The target is a PIN domain protein from Chlorobiaceae.

Target sequence: MNSGQPFLLDSNVLMTAARQYYAFDIAPGFWSALDRKAGDGDLRSIDRVHAEINRGNDELVSWVNHTFAHYFFETGTPEVLQKYIEIITWSQEQNGYTSAVKQDFARYEHADPWLVAYALINRCVVVTLESANPATKKKIPIPIICDAFGVPWTNTFEMLRHARIQLG

Starting binder sequence: GFKEVKKEMLDLKAEVKAKLDQGSKLYKQLNSWLTKMIKLNDKVDKKVKKTGDEAAGESWLKAFRRMIAGVAEALRLHA

Predicted structure:
């Protein structure tokens, strides 16, 4: 992982953090540290992740719309679109996934291909809790996409170490 | 089907030509992508007809419509 590249947060990282690992009432320091590091330019997310989260949890929805609102970056540039098209094409050429999985991957509201396209263009490190296990066939995992396109990725815990975020 | 998707791609290619300066970077980008998409659509149509794999055909058609929507959005935002 190269020094100076911003971390790019997946929606599942934020949702799992809120629901399982860093509930707002138990670990408020996690959320304030993310806000602070985003303000420093060390991490961000994308507009399509913002949209995914807004369909869900009330407390996380409040945080993404107030505290973290300015750190969701736009994906609607021609350069990101070019990589998005390449990723969608790649997905249809994969023989190890069902047509249903590939159709779901290509649907309008699915942020994952946009996240990787954005990271590729903007030289970000994708943060995800998804497994890189190639035997996983229920969806195309973010790590598999990242590896196919040479995009670095890491997990939430390694992100916290590199950003020197201390909880407590 | 693939015939309808190809018509949509061709219509969008004509719209890109009508709305953008042909010397511009945006024109070159969008026109090139649509050209590649049309070729790919034809290739996939032929393969699906040969194999009879209707499920793969449906997956590709959804992907092509998503790509078309993306190009159309880029045209609206940046033209």
């Amino acid at each position: 992982m190269n020094s100076g590249q911003p971390f790019l947060l997946d929606s599942n990282v934020l949702m799992t953090a809120a629901r399982q690992y860093y509930a707002f009432d138990i670990a408020p320091g996690f959320w304030s540290a993310l806000d602070r590091k985003a303000g420093d330019g060390d991490l961000r997310s994308i507009d399509r992740v913002h949209a995914e989260i807004n369909r869900g949890n009330d407390e996380l929805v409040s945080w993404v719309n107030h505290t973290f609102a300015h750190y969701f970056f736009e994906t609607g540039t021609p350069e990101v679109l070019q990589k998005y098209i390449e990723i969608i094409t790649w997905s249809q050429e994969q023989n190890g996934y069902t047509s249903a999985v590939k159709q779901d991957f290509a649907r309008y509201e699915h942020a994952d291909p946009w996240l990787v396209a954005y990271a590729l263009i903007n030289r970000c490190v994708v943060v995800t809790l998804e497994s890189a296990n190639p035997a996983t066939k229920k969806k195309i995992p973010i790590p598999i996409i990242c590896d196919a396109f040479g995009v670095p990725w890491t997990n939430t815990f390694e992100m916290l170490r590199h950003a020197r975020i201390q909880l407590g | 089907g693939f015939k309808e998707v190809k018509k949509e791609m061709l219509d969008l290619k004509a719209e890109v030509k009508a709305k953008l300066d042909q010397g511009s970077k945006l024109y070159k980008q969008l026109n090139s992508w649509l050209t590649k998409m049309i070729k790919l659509n034809d290739k996939v149509d032929k393969k699906v007809k040969k194999t009879g794999d209707e499920a793969a055909g449906e997956s590709w058609l959804k992907a092509f419509r998503r790509m078309i929507a993306g190009v159309a959005e880029a045209l609206r935002l940046h033209a």

All structures here are predicted, and the binding outcomes are computed from their interfaces rather than measured.

## Variant 1: position 67

With leucine in place of Met67 in the starting binder, the first parent, predicted affinity falls sharply. Methionine lies against target Ile85, Ile88 and Thr89, whereas the variant has no reliable bound arrangement. Both residues are hydrophobic, so methionine's longer, unbranched shape probably matters.

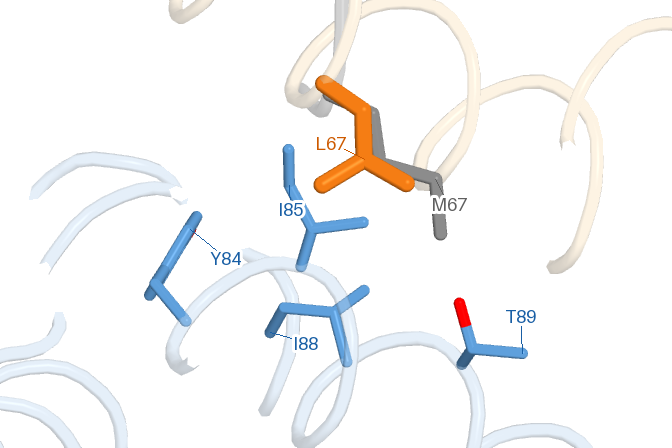
Leucine (orange) in place of binder Met67 (gray), with target Tyr84, Ile85, Ile88 and Thr89 in blue. Only one of the repeated predictions is pictured each time, with dashes for its possible hydrogen bonds; some don't hold up in repeat predictions, and the text doesn't count them.

## Variant 2: positions 58 and 60

Alanine in place of Glu58 and glutamine in place of Trp60 are computed to be highly unfavorable. In the parent, Glu58 grazes target Gln103 and Trp60 covers target Gln92 and Glu93. The variant cannot be placed confidently, and the two effects cannot be separated.

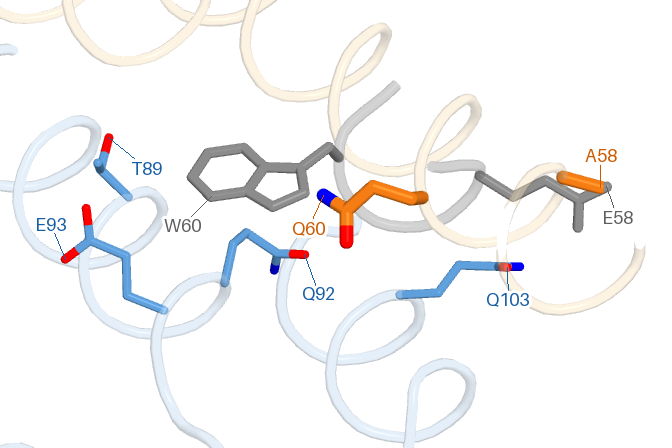
Glutamine in place of Trp60 and alanine in place of Glu58, near target Thr89, Gln92, Glu93 and Gln103.

## Variant 3: position 59

Tryptophan in place of Ser59 is predicted to diminish binding greatly. Serine hydrogen-bonds to target Gln92 and rests on target Ser99. No dependable complex emerges with tryptophan, whose ring may be too large for this polar site.

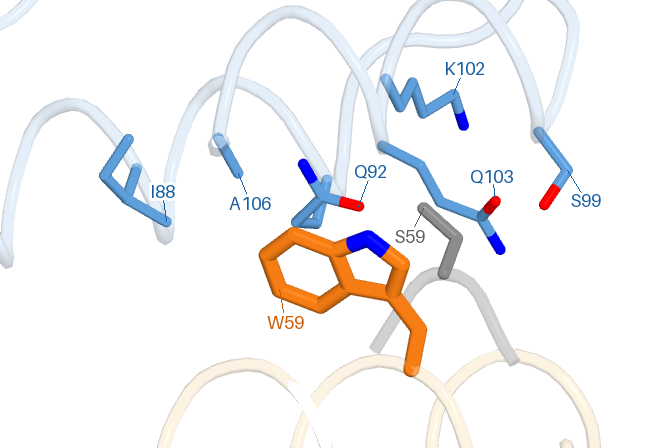
Tryptophan in place of Ser59, beside target Gln92, Ser99 and Gln103.

## Variant 4: positions 63, 70 and 78

With tyrosine in place of Ala63, phenylalanine in place of Gly70 and leucine in place of His78, predicted binding is far weaker. The original residues respectively touch target Gln92, skim target Leu81 and hydrogen-bond to the backbone of target Gly76. The variant's placement is uncertain, perhaps through crowding by the rings or loss of that bond.

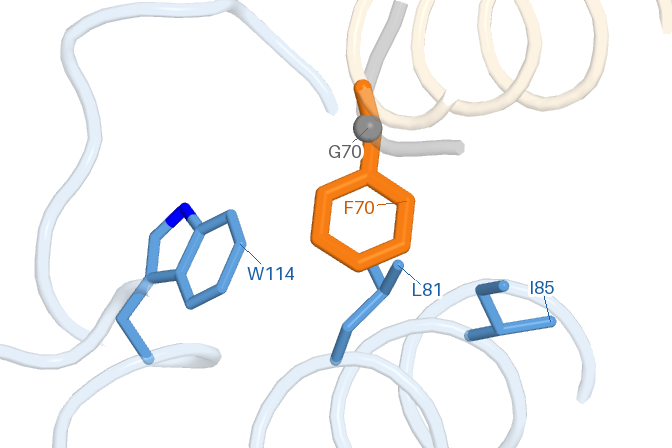
Phenylalanine in place of Gly70, overlaid on the parent's pose near target Leu81, Ile85 and Trp114.

## Variant 5: positions 56, 58 and 77

Glycine in place of Ala56, glutamine in place of Glu58 and arginine in place of Leu77 are predicted to boost binding. Where leucine hardly reaches target Gly76, arginine forms a salt bridge with target Glu74. Binder position 56 loses its backbone hydrogen bond to target Ser99 in this model, and position 58 stays peripheral. No single mutation can take the credit, and all three pass into the new parent.

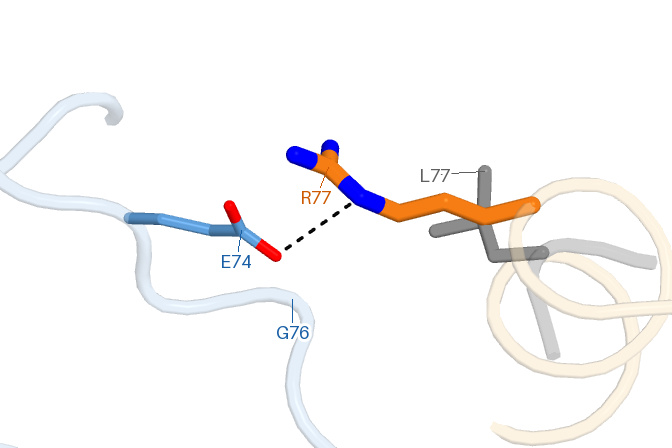
Arginine in place of Leu77, beside target Glu74 and Gly76.

## Variant 6: positions 62 and 74

With valine in place of Lys62 and valine in place of Ala74, predicted affinity rises. Val62 keeps lysine's contact with target Gln103 and adds target Ala106. Val74 meets target Pro78 and Leu81, where alanine only brushes the leucine, and binder Val71 now reaches that leucine too. Fuller hydrophobic packing plausibly explains the joint gain, and this variant becomes the parent.

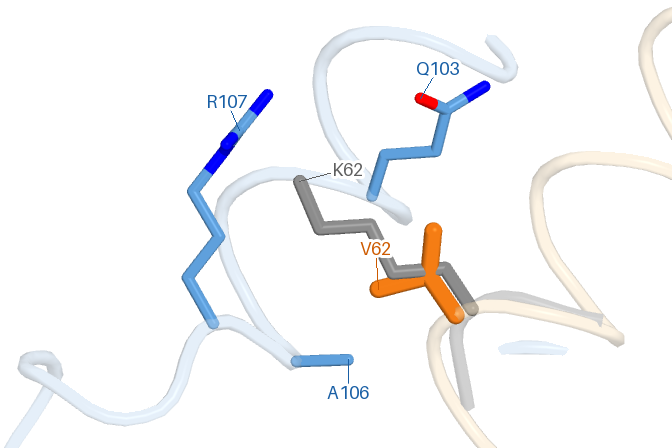
Valine in place of Lys62, with target Gln103, Ala106 and Arg107.

## Variant 7: position 29

Tryptophan in place of Gln29, in the binder's second helix, is computed to be strongly unfavorable. The ring lies on target Pro78 and Glu79, which glutamine scarcely touches, but binder His78 loses its hydrogen bond to target Gly76. The added bulk may disturb the neighboring helix's fit.

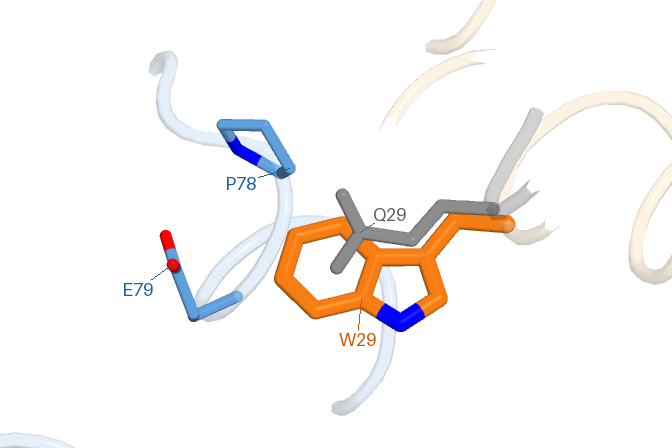
Tryptophan in place of Gln29, beside target Pro78 and Glu79.

## Variant 8: positions 25, 60 and 74

Alanine in place of Lys25, with threonine in place of both Trp60 and Val74, makes predicted binding much weaker. Lys25 barely reaches target Glu79 in the parent, and the variant has no trustworthy pose. Threonine resembles valine in shape, but its hydroxyl may suit target Pro78 and Leu81 poorly, although the other mutations could contribute.

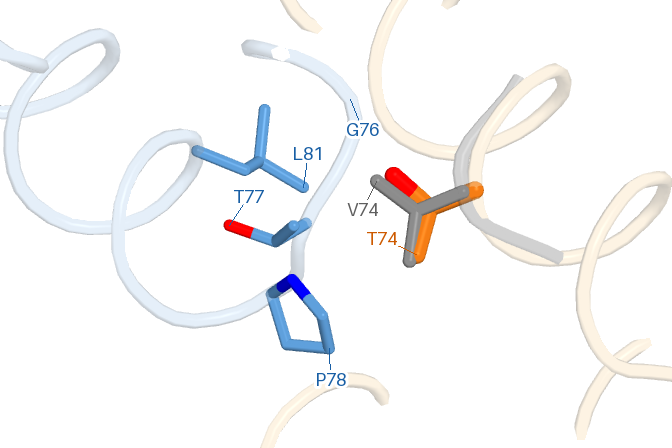
Threonine in place of Val74, overlaid on the parent's pose near target Pro78 and Leu81.

## Variant 9: positions 26, 60 and 73

With phenylalanine in place of both Leu26 and Glu73, and tyrosine in place of Trp60, predicted affinity decreases steeply. Phe26 retains contact with target Pro78, while Tyr60 keeps target Gln92 but loses Glu93. Phe73 touches target Arg48 without glutamate's salt bridge, a plausible cost. A backbone hydrogen bond from binder Gly56 to target Ser99, present in this parent, also disappears.

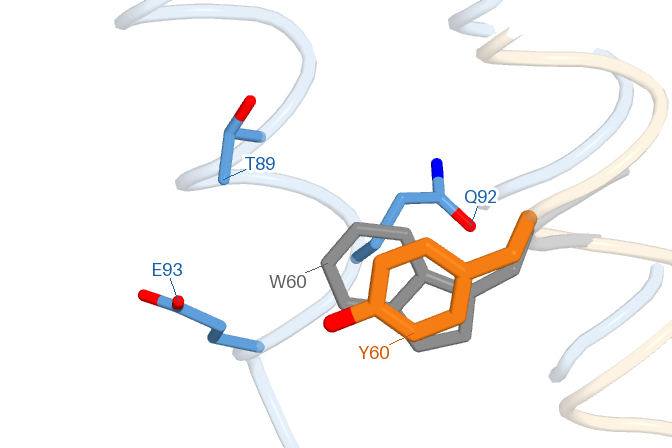
Tyrosine in place of Trp60, near target Thr89, Gln92 and Glu93.

## Variant 10: position 63

Methionine in place of Ala63 is predicted to diminish binding severely. It keeps alanine's contact with target Gln92 and adds target Ile88, but binder Met67 loses target Ile88 and Thr89, and binder His78 loses its hydrogen bond. The two methionines, a helical turn apart, may compete for space.

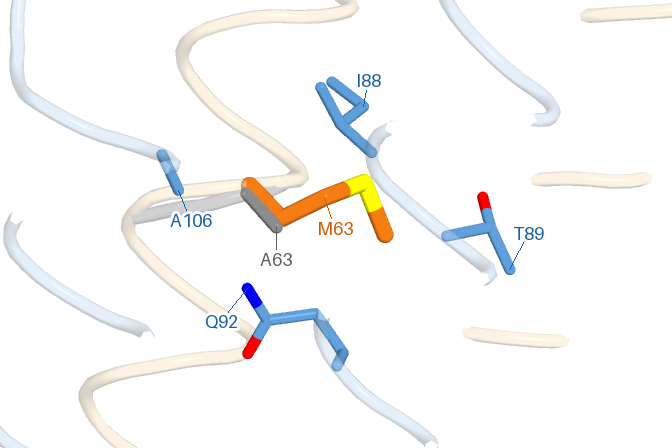
Methionine in place of Ala63, with target Ile88, Thr89 and Gln92.

## Variant 11: positions 33 and 60

Valine in place of Trp33 and glutamate in place of Trp60 leave predicted affinity about the same. Val33 keeps target Gln82 but loses Ile85, and Glu60 keeps target Gln92 but loses Glu93. New contacts, including a hydrogen bond from binder Gln29 to target Glu79, may compensate. The parent is retained.

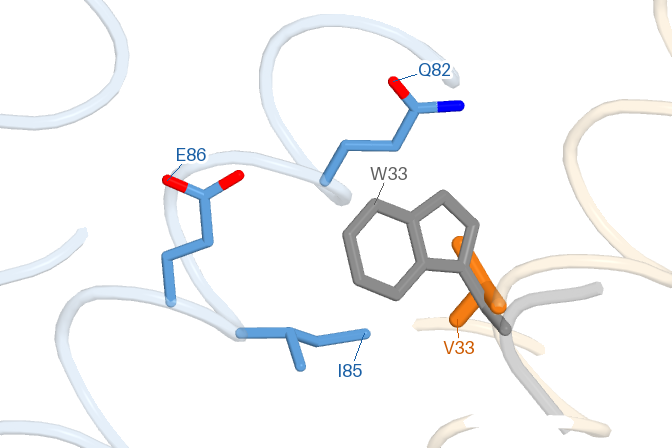
Valine in place of Trp33, near target Gln82, Ile85 and Glu86.

## Variant 12: positions 33, 60 and 66

With histidine in place of Trp33, glutamine in place of Trp60 and methionine in place of Arg66, predicted binding is essentially unchanged, and the parent stays. His33 adds target Leu81, while Gln60 loses target Glu93. Met66 gives up target Ala106 but removes a positive charge near target Arg48, so gains and losses may cancel.

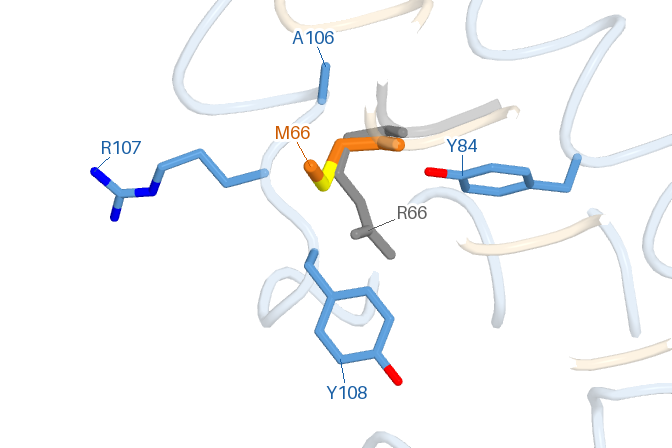
Methionine in place of Arg66, beside target Ala106, Arg107 and Tyr108.

## Variant 13: positions 60 and 77

Arginine in place of Trp60 and phenylalanine in place of Arg77 are computed to be very unfavorable. They remove the ring over target Gln92 and Glu93 and the charge paired with target Glu74. With no credible model of the complex, the cause remains unresolved.

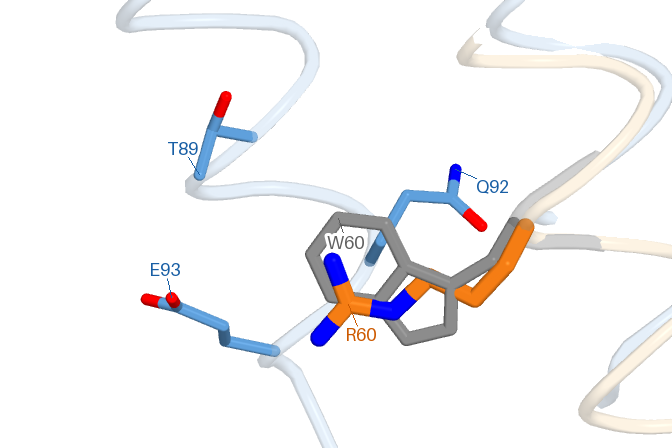
Arginine in place of Trp60, near target Thr89, Gln92 and Glu93.

## Variant 14: position 40

With valine in place of Leu40, predicted affinity falls. Leucine only grazes target Thr89, and the shorter valine makes no consistent target contact. So small a difference does not readily explain the result.

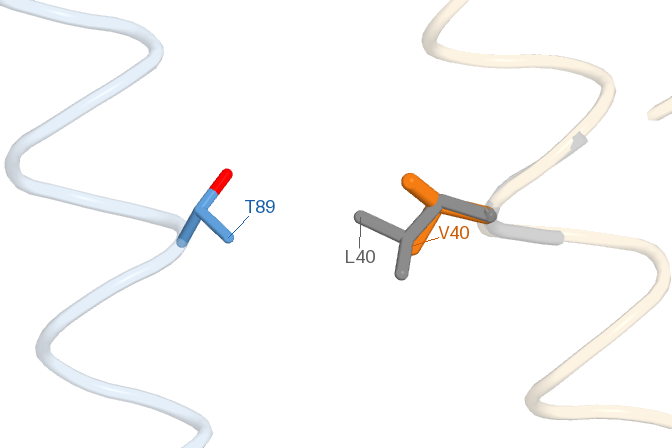
Valine in place of Leu40, near target Thr89.

## Variant 15: position 66

With serine in place of Arg66, predicted affinity increases. Arginine lies along target Ala106, Arg107 and Tyr108, close to the like charge of target Arg48. Serine instead hydrogen-bonds to the target backbone at Ala106 and Tyr108, and binder Ala69 gains contact with that tyrosine. The new bonds and reduced repulsion probably both help, and this variant becomes the parent.

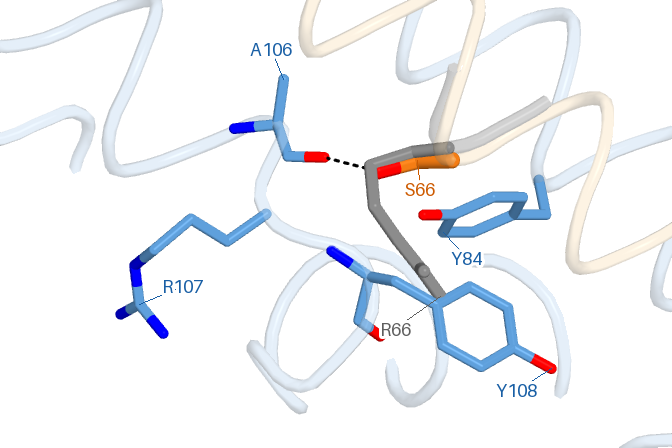
Serine in place of Arg66, beside target Ala106, Arg107 and Tyr108.

## Variant 16: position 77

Leucine in place of Arg77 makes little difference to predicted binding, and the parent is kept. Contact with target Gly76 persists while the salt bridge to target Glu74 disappears. The bridge thus seems dispensable here, which cautions against crediting it for variant 5.

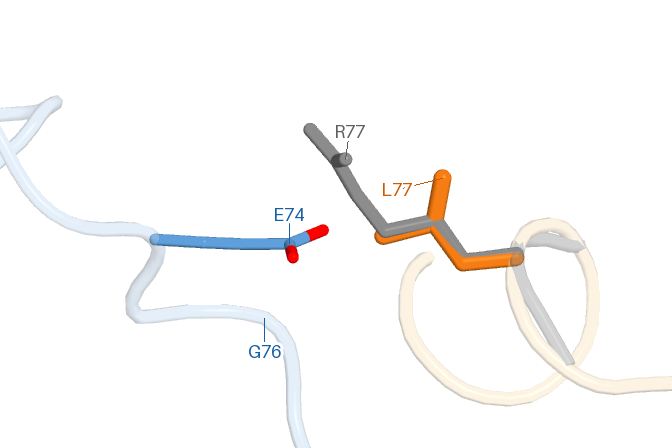
Leucine in place of Arg77, with target Glu74 and Gly76.

## Variant 17: positions 26, 60 and 77

With tryptophan in place of Leu26, lysine in place of Trp60 and glutamine in place of Arg77, predicted binding is weaker. Trp26 still meets target Pro78, but Lys60 and Gln77 make only glancing contacts. Binder Trp33 also loses target Pro78, and binder Met67 loses target Thr89, suggesting a generally looser fit.

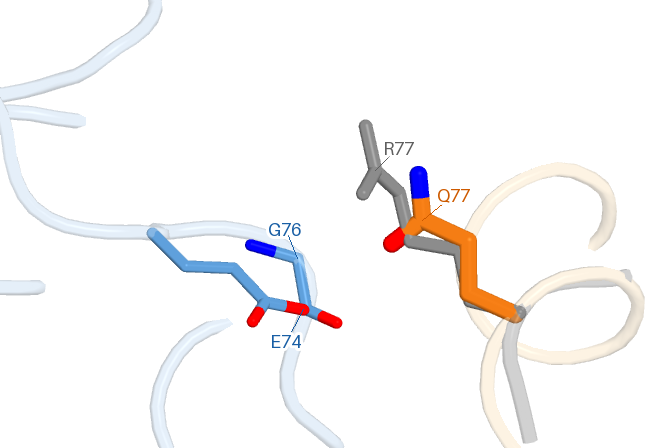
Glutamine in place of Arg77, near target Glu74 and Gly76.

## The resulting design

Variant 15 is the best overall, with predicted binding far stronger than that of the start. It carries Gly56, Gln58, Val62, Ser66, Val74 and Arg77.

Final binder sequence: GFKEVKKEMLDLKAEVKAKLDQGSKLYKQLNSWLTKMIKLNDKVDKKVKKTGDEAGGQSWLVAFRSMIAGVAEVLRRHA

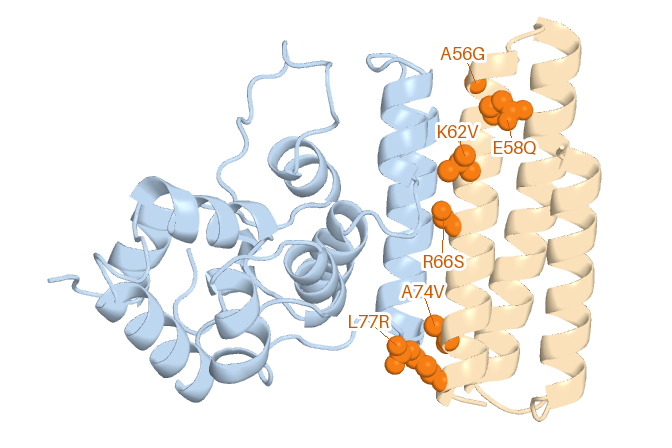
The final complex, with the target pale blue, the binder pale orange and side chains that differ from the start as orange spheres.

The predictions favor an interface carried mainly by the binder's third helix. Its hydrophobic contacts come from a flexible methionine at 67 against target Ile85 and Ile88, and from compact valines at 62 and 74, introduced together, against target Ala106, Pro78 and Leu81. Small hydrogen-bonding side chains suit binder positions 59 and 66, facing target Gln92 and the loop around target Tyr108. The best design also pairs binder Glu73 with target Arg48 and binder His78 with the backbone of target Gly76, although neither position is tested alone.

Binder Trp33 and Trp60 add packing but are replaceable in some combinations, and position 77 accepts arginine or leucine. The predictions disfavor the bulkier residues tried at binder positions 29, 59 and 63, leucine at 67, valine at 40, and arginine at 66, near target Arg48.